User: The target is a PBP superfamily domain-containing protein from Thiomicrospira, possibly just one domain of it: MVTMTSLVNAKERSWVLIVNKADVESLSATELARIYQMRQQVWPSGQTISVYRLPSGHPVHKTFVMEALKMPSEQLDQTWSRLIFSGRGSPPELVRTEEEMVRAVLSTPGAVGYARYELVRGMPSSFIRDLHD

The starting design is an 85-residue minibinder: MSEDERELEERIERIASAIAEKGERGELSKEELLEMMRELMEFVEERGLPINEALIDVIVLILKAIAELDEREEEEEEEEEEDED

In silico complex, binder last:
């Protein structure tokens, strides 16, 4: 048996991406920003991206948006508000807790989300994804 | 049902029972919960088993148990600081 120490790049971040799409091995920061701003709605394969978010006040959400998307969370909130009021799209689906985030992503093919590394480091490694610049 | 699927169900049931019984008695540590997860997921990945609803339920149960332990540690640290004053 080969002992696989989790080689998660989360040492530089307190959060990790979780993705339910086997042929996506990593995401660029640009791709992730398009996905969370709802400017990209399908994977390259054509499968619909199901985007999940924590509440705007959640500390993991604030850290994720600032570090991964390179913007204050208020700017993203404004983007989502414009989608709602214009009727041109829907914001990411809200989950209340990181445990619910994991449930949503694992149960939804094509899903993307995030959670603290310390919480999810034991979960299926095939769902953990790296973010590259 | 295949033999691997039957064993998966048995492993899920053992984990859920252990959390219900030992969690109530304060006998589970975070390290034990992480080991339960690791062993379960090694079995699933080695056998190519699908991630079904029952497996997702027990993964979430483990994560909830870990989160509750983290909350208790935080509360205990706050109480110790108050007691020193």
């Amino acid at each position: 048996m080969v002992t696989m120490t989790s080689l998660v790049n989360a040492k530089e971040r307190s959060w990790v991406l979780i993705v339910n799409k086997a042929d996506v091995e990593s995401l660029s920061a640009t791709e992730l920003a398009r996905i969370y701003q709802m400017r990209q709605q399908v994977w390259p394969s054509g499968q619909t991206i199901s985007v999940y978010r924590l509440p705007s006040g959640h500390p993991v959400h604030k850290t994720f948006v600032m570090e991964a998307l390179k913007m204050p969370s208020e700017q993203l909130d404004q983007t989502w508000s414009r989608l709602i009021f214009s009727g041109r799209g829907s914001p990411p689906e809200l989950v209340r807790t990181e445990e619910e985030m994991v449930r949503a992503v694992l149960s939804t093919p094509g899903a993307v989300g995030y959670a603290r590394y310390e919480l999810v480091r034991g979960m299926p490694s095939s769902f953990i994804r790296d973010l590259h610049d | 049902m295949s033999e691997d699927e039957r064993e998966l169900e048995e492993r899920i049931e053992r984990i859920a029972s252990a959390i219900a019984e030992k969690g109530e008695r304060g006998e589970l540590s975070k390290e034990e919960l992480l080991e339960m997860m690791r062993e379960l997921m090694e079995f699933v990945e080695e056998r190519g088993l699908p991630i079904n609803e029952a497996l997702i339920d027990v993964i979430v149960l483990i994560l909830k148990a870990i989160a509750e332990l983290d909350e208790r540690e935080e509360e205990e640290e706050e109480e110790e600081e108050e007691d020193e004053d």

Where do they meet?

Reply: The binder's second and third helices and the loop between them face a mixed surface. The target offers nonpolar Val102, Leu106, Leu119, Met123, Pro124 and Phe127, along with Gly122 and charged residues such as Glu99, Arg103 and Arg121. However plausible, all the structures and binding effects here are predictions, not measurements.

User: The first trial puts glutamine in place of the binder's Met37. Does that weaken or strengthen the association?

Reply: It is predicted to do neither. Methionine, in the second helix, rests against the target's Gly122 and Met123, and glutamine keeps those contacts. Similar reach may be enough, despite the added polarity. The starting sequence remains the working design.

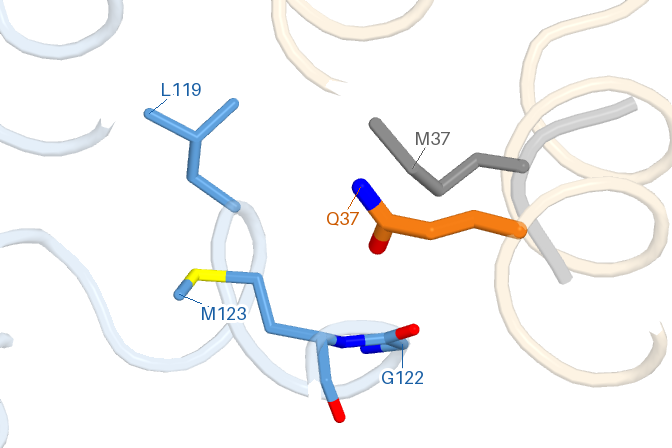
Glutamine (orange) in place of Met37 (gray), with the target's Leu119, Gly122 and Met123 (blue). In every panel, a dashed line is a polar contact in that particular model; the text goes by what most predictions agree on, which may be fewer bonds.

User: Would asparagine in place of Ile56 strengthen the grip?

Reply: No, the predicted grip is far weaker. Isoleucine, in the third helix, nestles against the target's Arg103, Leu106 and Ser107. With asparagine, no reliable bound arrangement emerges, which suggests this spot needs a nonpolar side chain.

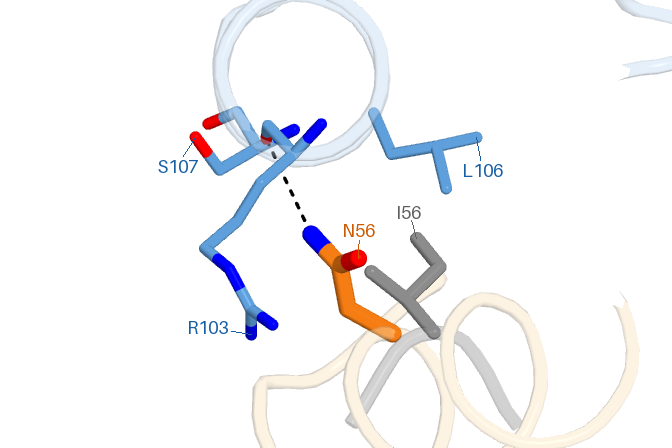
Asparagine in place of Ile56, with the target's Arg103, Leu106 and Ser107.

User: Is proline in place of Leu63 better, worse or the same as the working design?

Reply: Far worse, in the prediction. Leucine, also in the third helix, lies against the target's Val102 and Leu119. Proline meets the target's Arg121 instead, as the binder shifts and its Ile59 reaches Gly122 and Met123. Proline lacks a backbone hydrogen-bond donor, so it probably disturbs the helix besides giving up leucine's contacts.

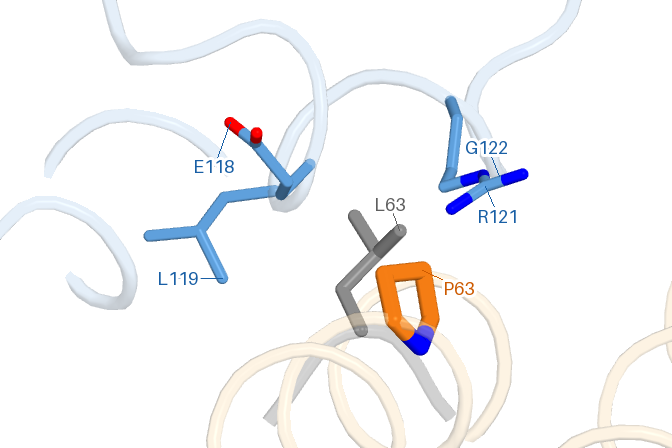
Proline in place of Leu63, the old binder overlaid on the new pose, with the target's Glu118, Leu119, Arg121 and Gly122.

User: What is your best estimate for glutamine in place of Glu45?

Reply: It roughly preserves binding, by this estimate. The second-helix glutamate only grazes the target's Pro124, Ser125 and Ser126, and glutamine makes no lasting contact. There seems little to lose in this setting, and the working design stands.

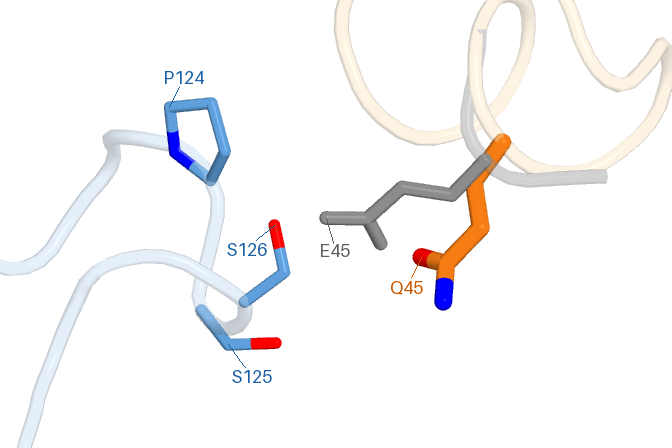
Glutamine in place of Glu45, with the target's Pro124, Ser125 and Ser126.

User: Does aspartate in place of Ile56 weaken or strengthen the association?

Reply: It greatly weakens the predicted association. Isoleucine's contacts with the target's Arg103, Leu106 and Ser107 give way to an uncertain placement of the binder. An acid might seem suited to Arg103, but both aspartate and asparagine point to a need for hydrophobic bulk beside Leu106.

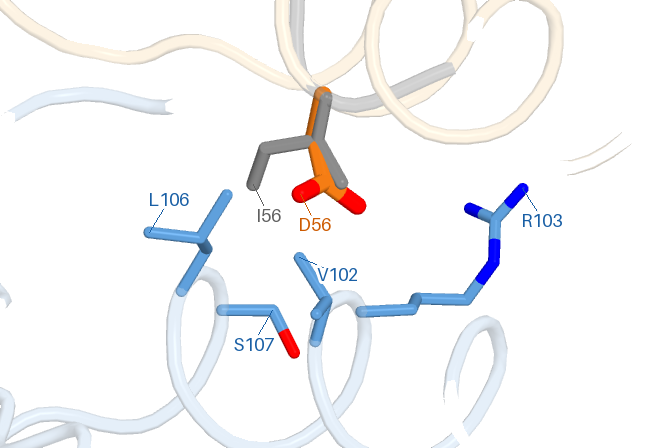
Aspartate in place of Ile56, the variant overlaid on the earlier pose, with the target's Val102, Arg103, Leu106 and Ser107.

User: Would alanine in place of Leu63 tighten the grip?

Reply: No, it is expected to weaken it. Where leucine touches the target's Val102 and Leu119, alanine merely brushes Glu118 and Leu119. The binder's Lys64 gains a salt bridge to the target's Glu99, apparently without making up the loss. Alanine suits helices, so missing bulk is the likely cause.

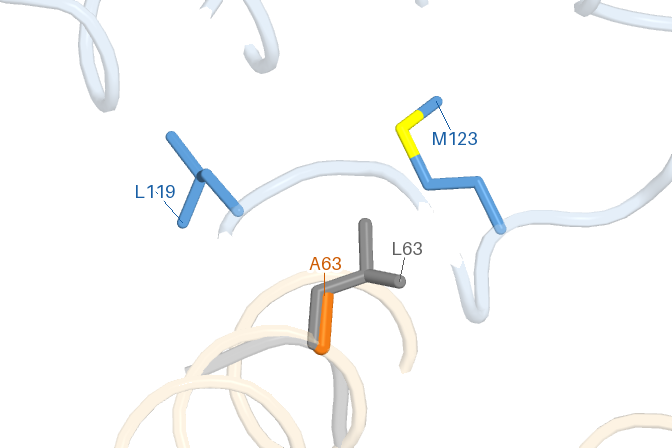
Alanine in place of Leu63, the old binder overlaid on the new pose, with the target's Leu119 and Met123.

User: Is lysine in place of Leu63 better, worse or the same?

Reply: Far worse, as modelled. Leucine's fit against the target's Val102 and Leu119 is replaced by no dependable binding position. Burying a charge there is probably costly, even with the target's Glu99 nearby.

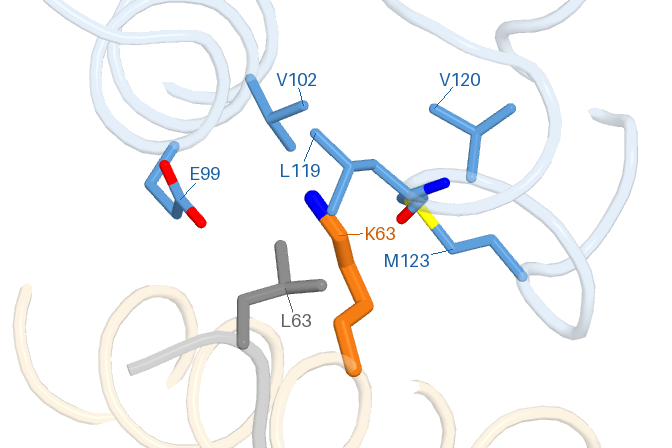
Lysine in place of Leu63, with the target's Glu99, Val102, Leu119, Val120 and Met123.

User: Does tryptophan in place of Leu63 strengthen, weaken or preserve binding, by your estimate?

Reply: It weakens binding greatly, by this estimate. Tryptophan keeps the target's Val102 and Leu119, adds Glu99 and hydrogen-bonds to the backbone of Leu119. But the binder shifts, and its Met37 leaves the target's Gly122 and Met123 for Pro124. The ring seems too large, so extra contacts need not mean a better fit. The working design keeps leucine.

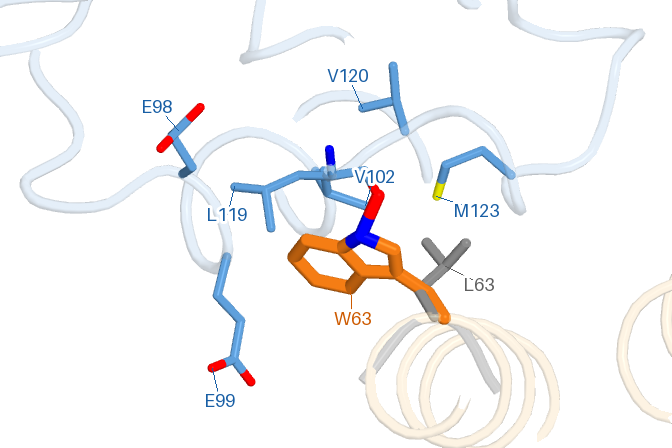
Tryptophan in place of Leu63, the old binder overlaid on the new pose, with target residues including Glu99, Val102 and Leu119.

User: Does methionine in place of Ile51 weaken or strengthen the association?

Reply: Neither, by prediction. From the binder's loop, isoleucine touches the target's Pro124 and Phe127, while methionine keeps only Phe127. This spot appears to tolerate another nonpolar shape, but the mutation is not carried forward.

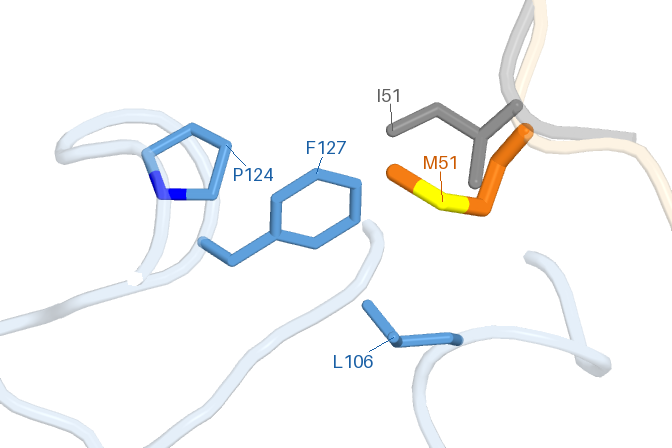
Methionine in place of Ile51, with the target's Leu106, Pro124 and Phe127.

User: Would aspartate in place of Lys64 strengthen the grip?

Reply: No, the computed grip is far weaker. Lysine, in the third helix, leans against the target's Glu99. Aspartate puts a negative charge beside that acid, and repulsion is the likely explanation.

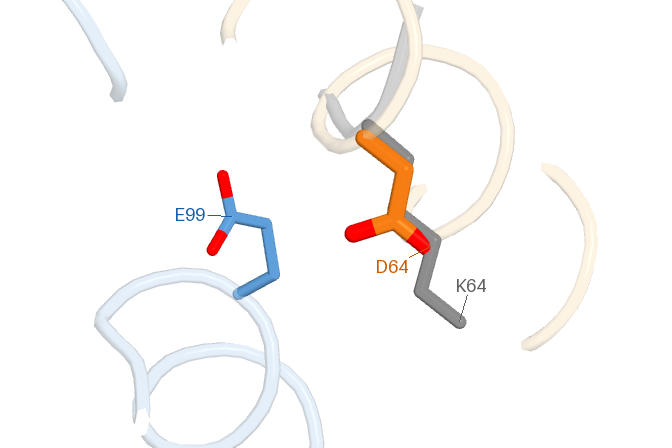
Aspartate in place of Lys64, with the target's Glu99.

User: Is arginine in place of Ala67 better, worse or the same?

Reply: Better, in the prediction. The third-helix alanine scarcely reaches the target's Glu99, whereas the long, positive arginine forms a salt bridge with it. Elsewhere, the binder's Arg38, Met41 and Glu45 gain contacts with the target's Gly122, Phe127 and Ser126, respectively, while Met37 loses Met123. The bridge plausibly drives the gain, and Arg67 joins the working design.

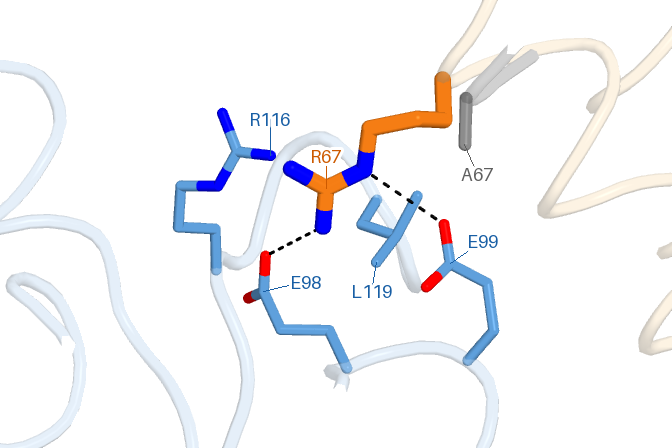
Arginine in place of Ala67, with the target's Glu98, Glu99, Arg116 and Leu119.

User: What is your estimate for serine in place of Lys30?

Reply: It weakens binding, by this estimate. Lysine, in the second helix, forms a salt bridge with the target's Glu118, while short, neutral serine holds no steady contact. The contacts just gained by the binder's Arg38, Met41 and Glu45 also disappear, so the bridge may help position this helix. Lysine stays.

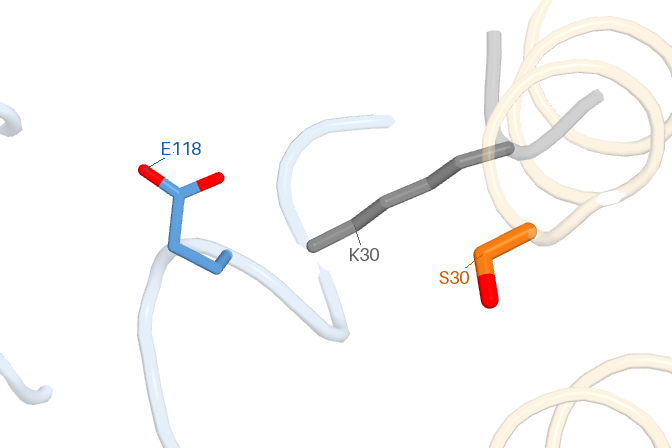
Serine in place of Lys30, with the target's Glu118.

User: Does leucine in place of Met37 weaken or strengthen the association?

Reply: It is predicted to strengthen it. Both side chains meet the target's Gly122, so that contact does not explain the gain. Elsewhere, the binder's Met41 trades the target's Phe127 for Gly122, Arg67 reaches Thr97, and Glu31 loses a salt bridge to Arg121. Leucine, less flexible than methionine, may seat the helix slightly differently. The working design now carries Leu37 and Arg67.

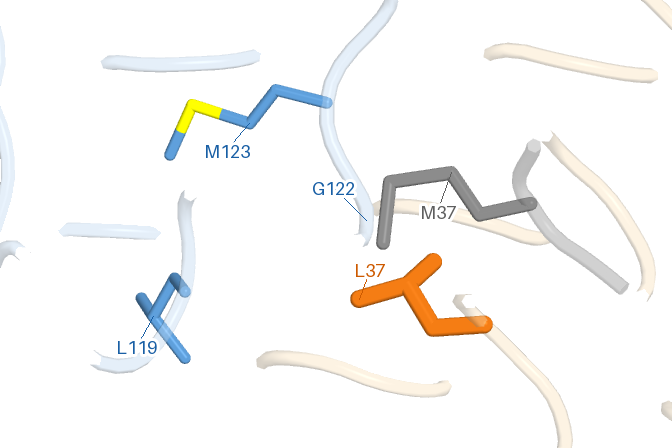
Leucine in place of Met37, with the target's Leu119, Gly122 and Met123.

User: With Leu37 present, would serine in place of Lys30 strengthen the grip?

Reply: No, the predicted grip is far weaker. Lysine now lies near the target's positive Arg116 but still pairs with Glu118. Serine engages neither, and the binder's Met41 loses the target's Gly122. The salt bridge seems to outweigh any repulsion from Arg116.

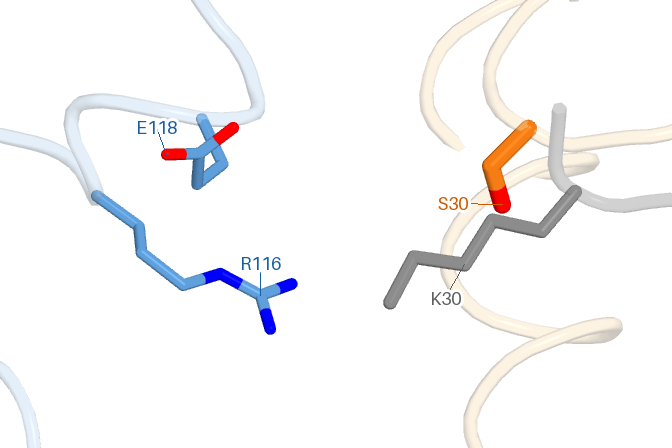
Serine in place of Lys30, with the target's Arg116 and Glu118.

User: Is valine in place of Glu45 better, worse or the same?

Reply: Worse, as modelled. In this working design, glutamate hydrogen-bonds to the target's Ser125, including its backbone. Valine cannot make those bonds and rests against Pro124 instead. Their loss may explain the drop, as may valine's poor suitability for helices. The earlier glutamine was tested before these bonds appeared.

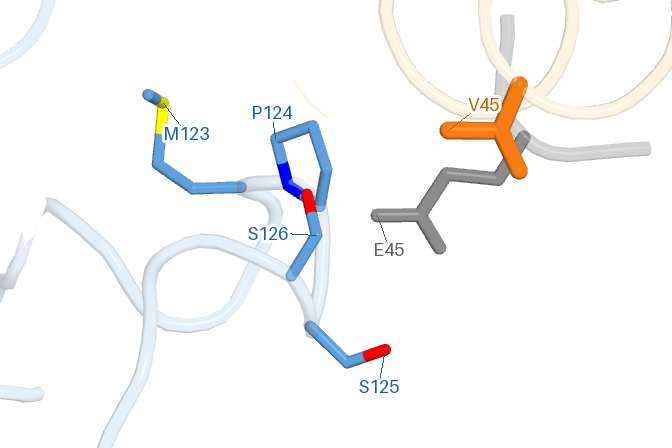
Valine in place of Glu45, with the target's Met123, Pro124, Ser125 and Ser126.

User: Does glutamate in place of Lys64 strengthen, weaken or preserve binding, by your estimate?

Reply: It weakens binding greatly, by this estimate. Like lysine, glutamate touches the target's Glu99, but it brings a like charge close. Both acids tried here fare badly despite their different lengths, which implicates charge. The working design keeps lysine.

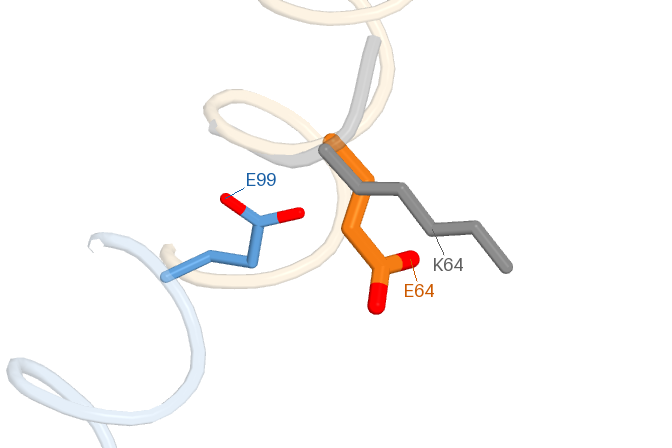
Glutamate in place of Lys64, with the target's Glu99.

User: Which design comes out best overall?

Reply: The one with leucine in place of Met37 and arginine in place of Ala67. It is predicted to bind far better than the start, with a confidently modelled interface.

Its sequence is: MSEDERELEERIERIASAIAEKGERGELSKEELLEMLRELMEFVEERGLPINEALIDVIVLILKAIRELDEREEEEEEEEEEDED

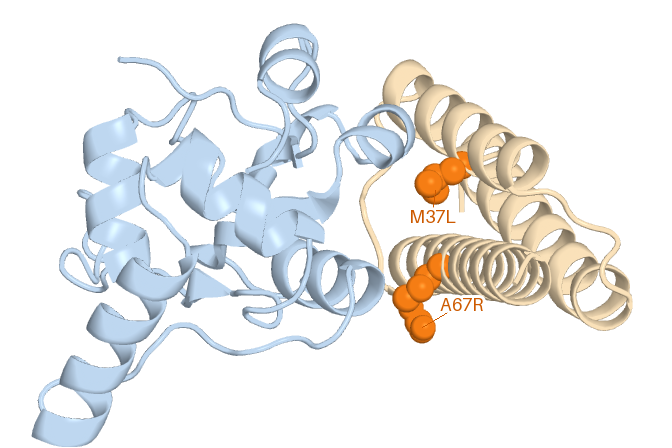
The whole final complex, with the target pale blue, the binder pale orange, and Leu37 and Arg67 as orange spheres.

User: What does this target want from a binder?

Reply: The predictions favor a closely fitted nonpolar center: the binder's Ile56 against the target's Leu106 and Arg103, and Leu63 against Val102 and Leu119. Around it, they favor positive side chains facing the target's acids, with the binder's Lys64 and Arg67 at Glu99 and Lys30 at Glu118.

Leucine is preferred at binder position 37, over the target's Gly122, and glutamate over valine at 45, beside Ser125. Position 51 accepts isoleucine or methionine. The binder's Asp57 and Asp70 pair with the target's Arg103 and Arg116, though no trial tests them.

The predictions disfavor small polar or acidic residues at binder position 56, proline, lysine or a much smaller or larger side chain at 63, acids at 64, and giving up the salt bridge at 30.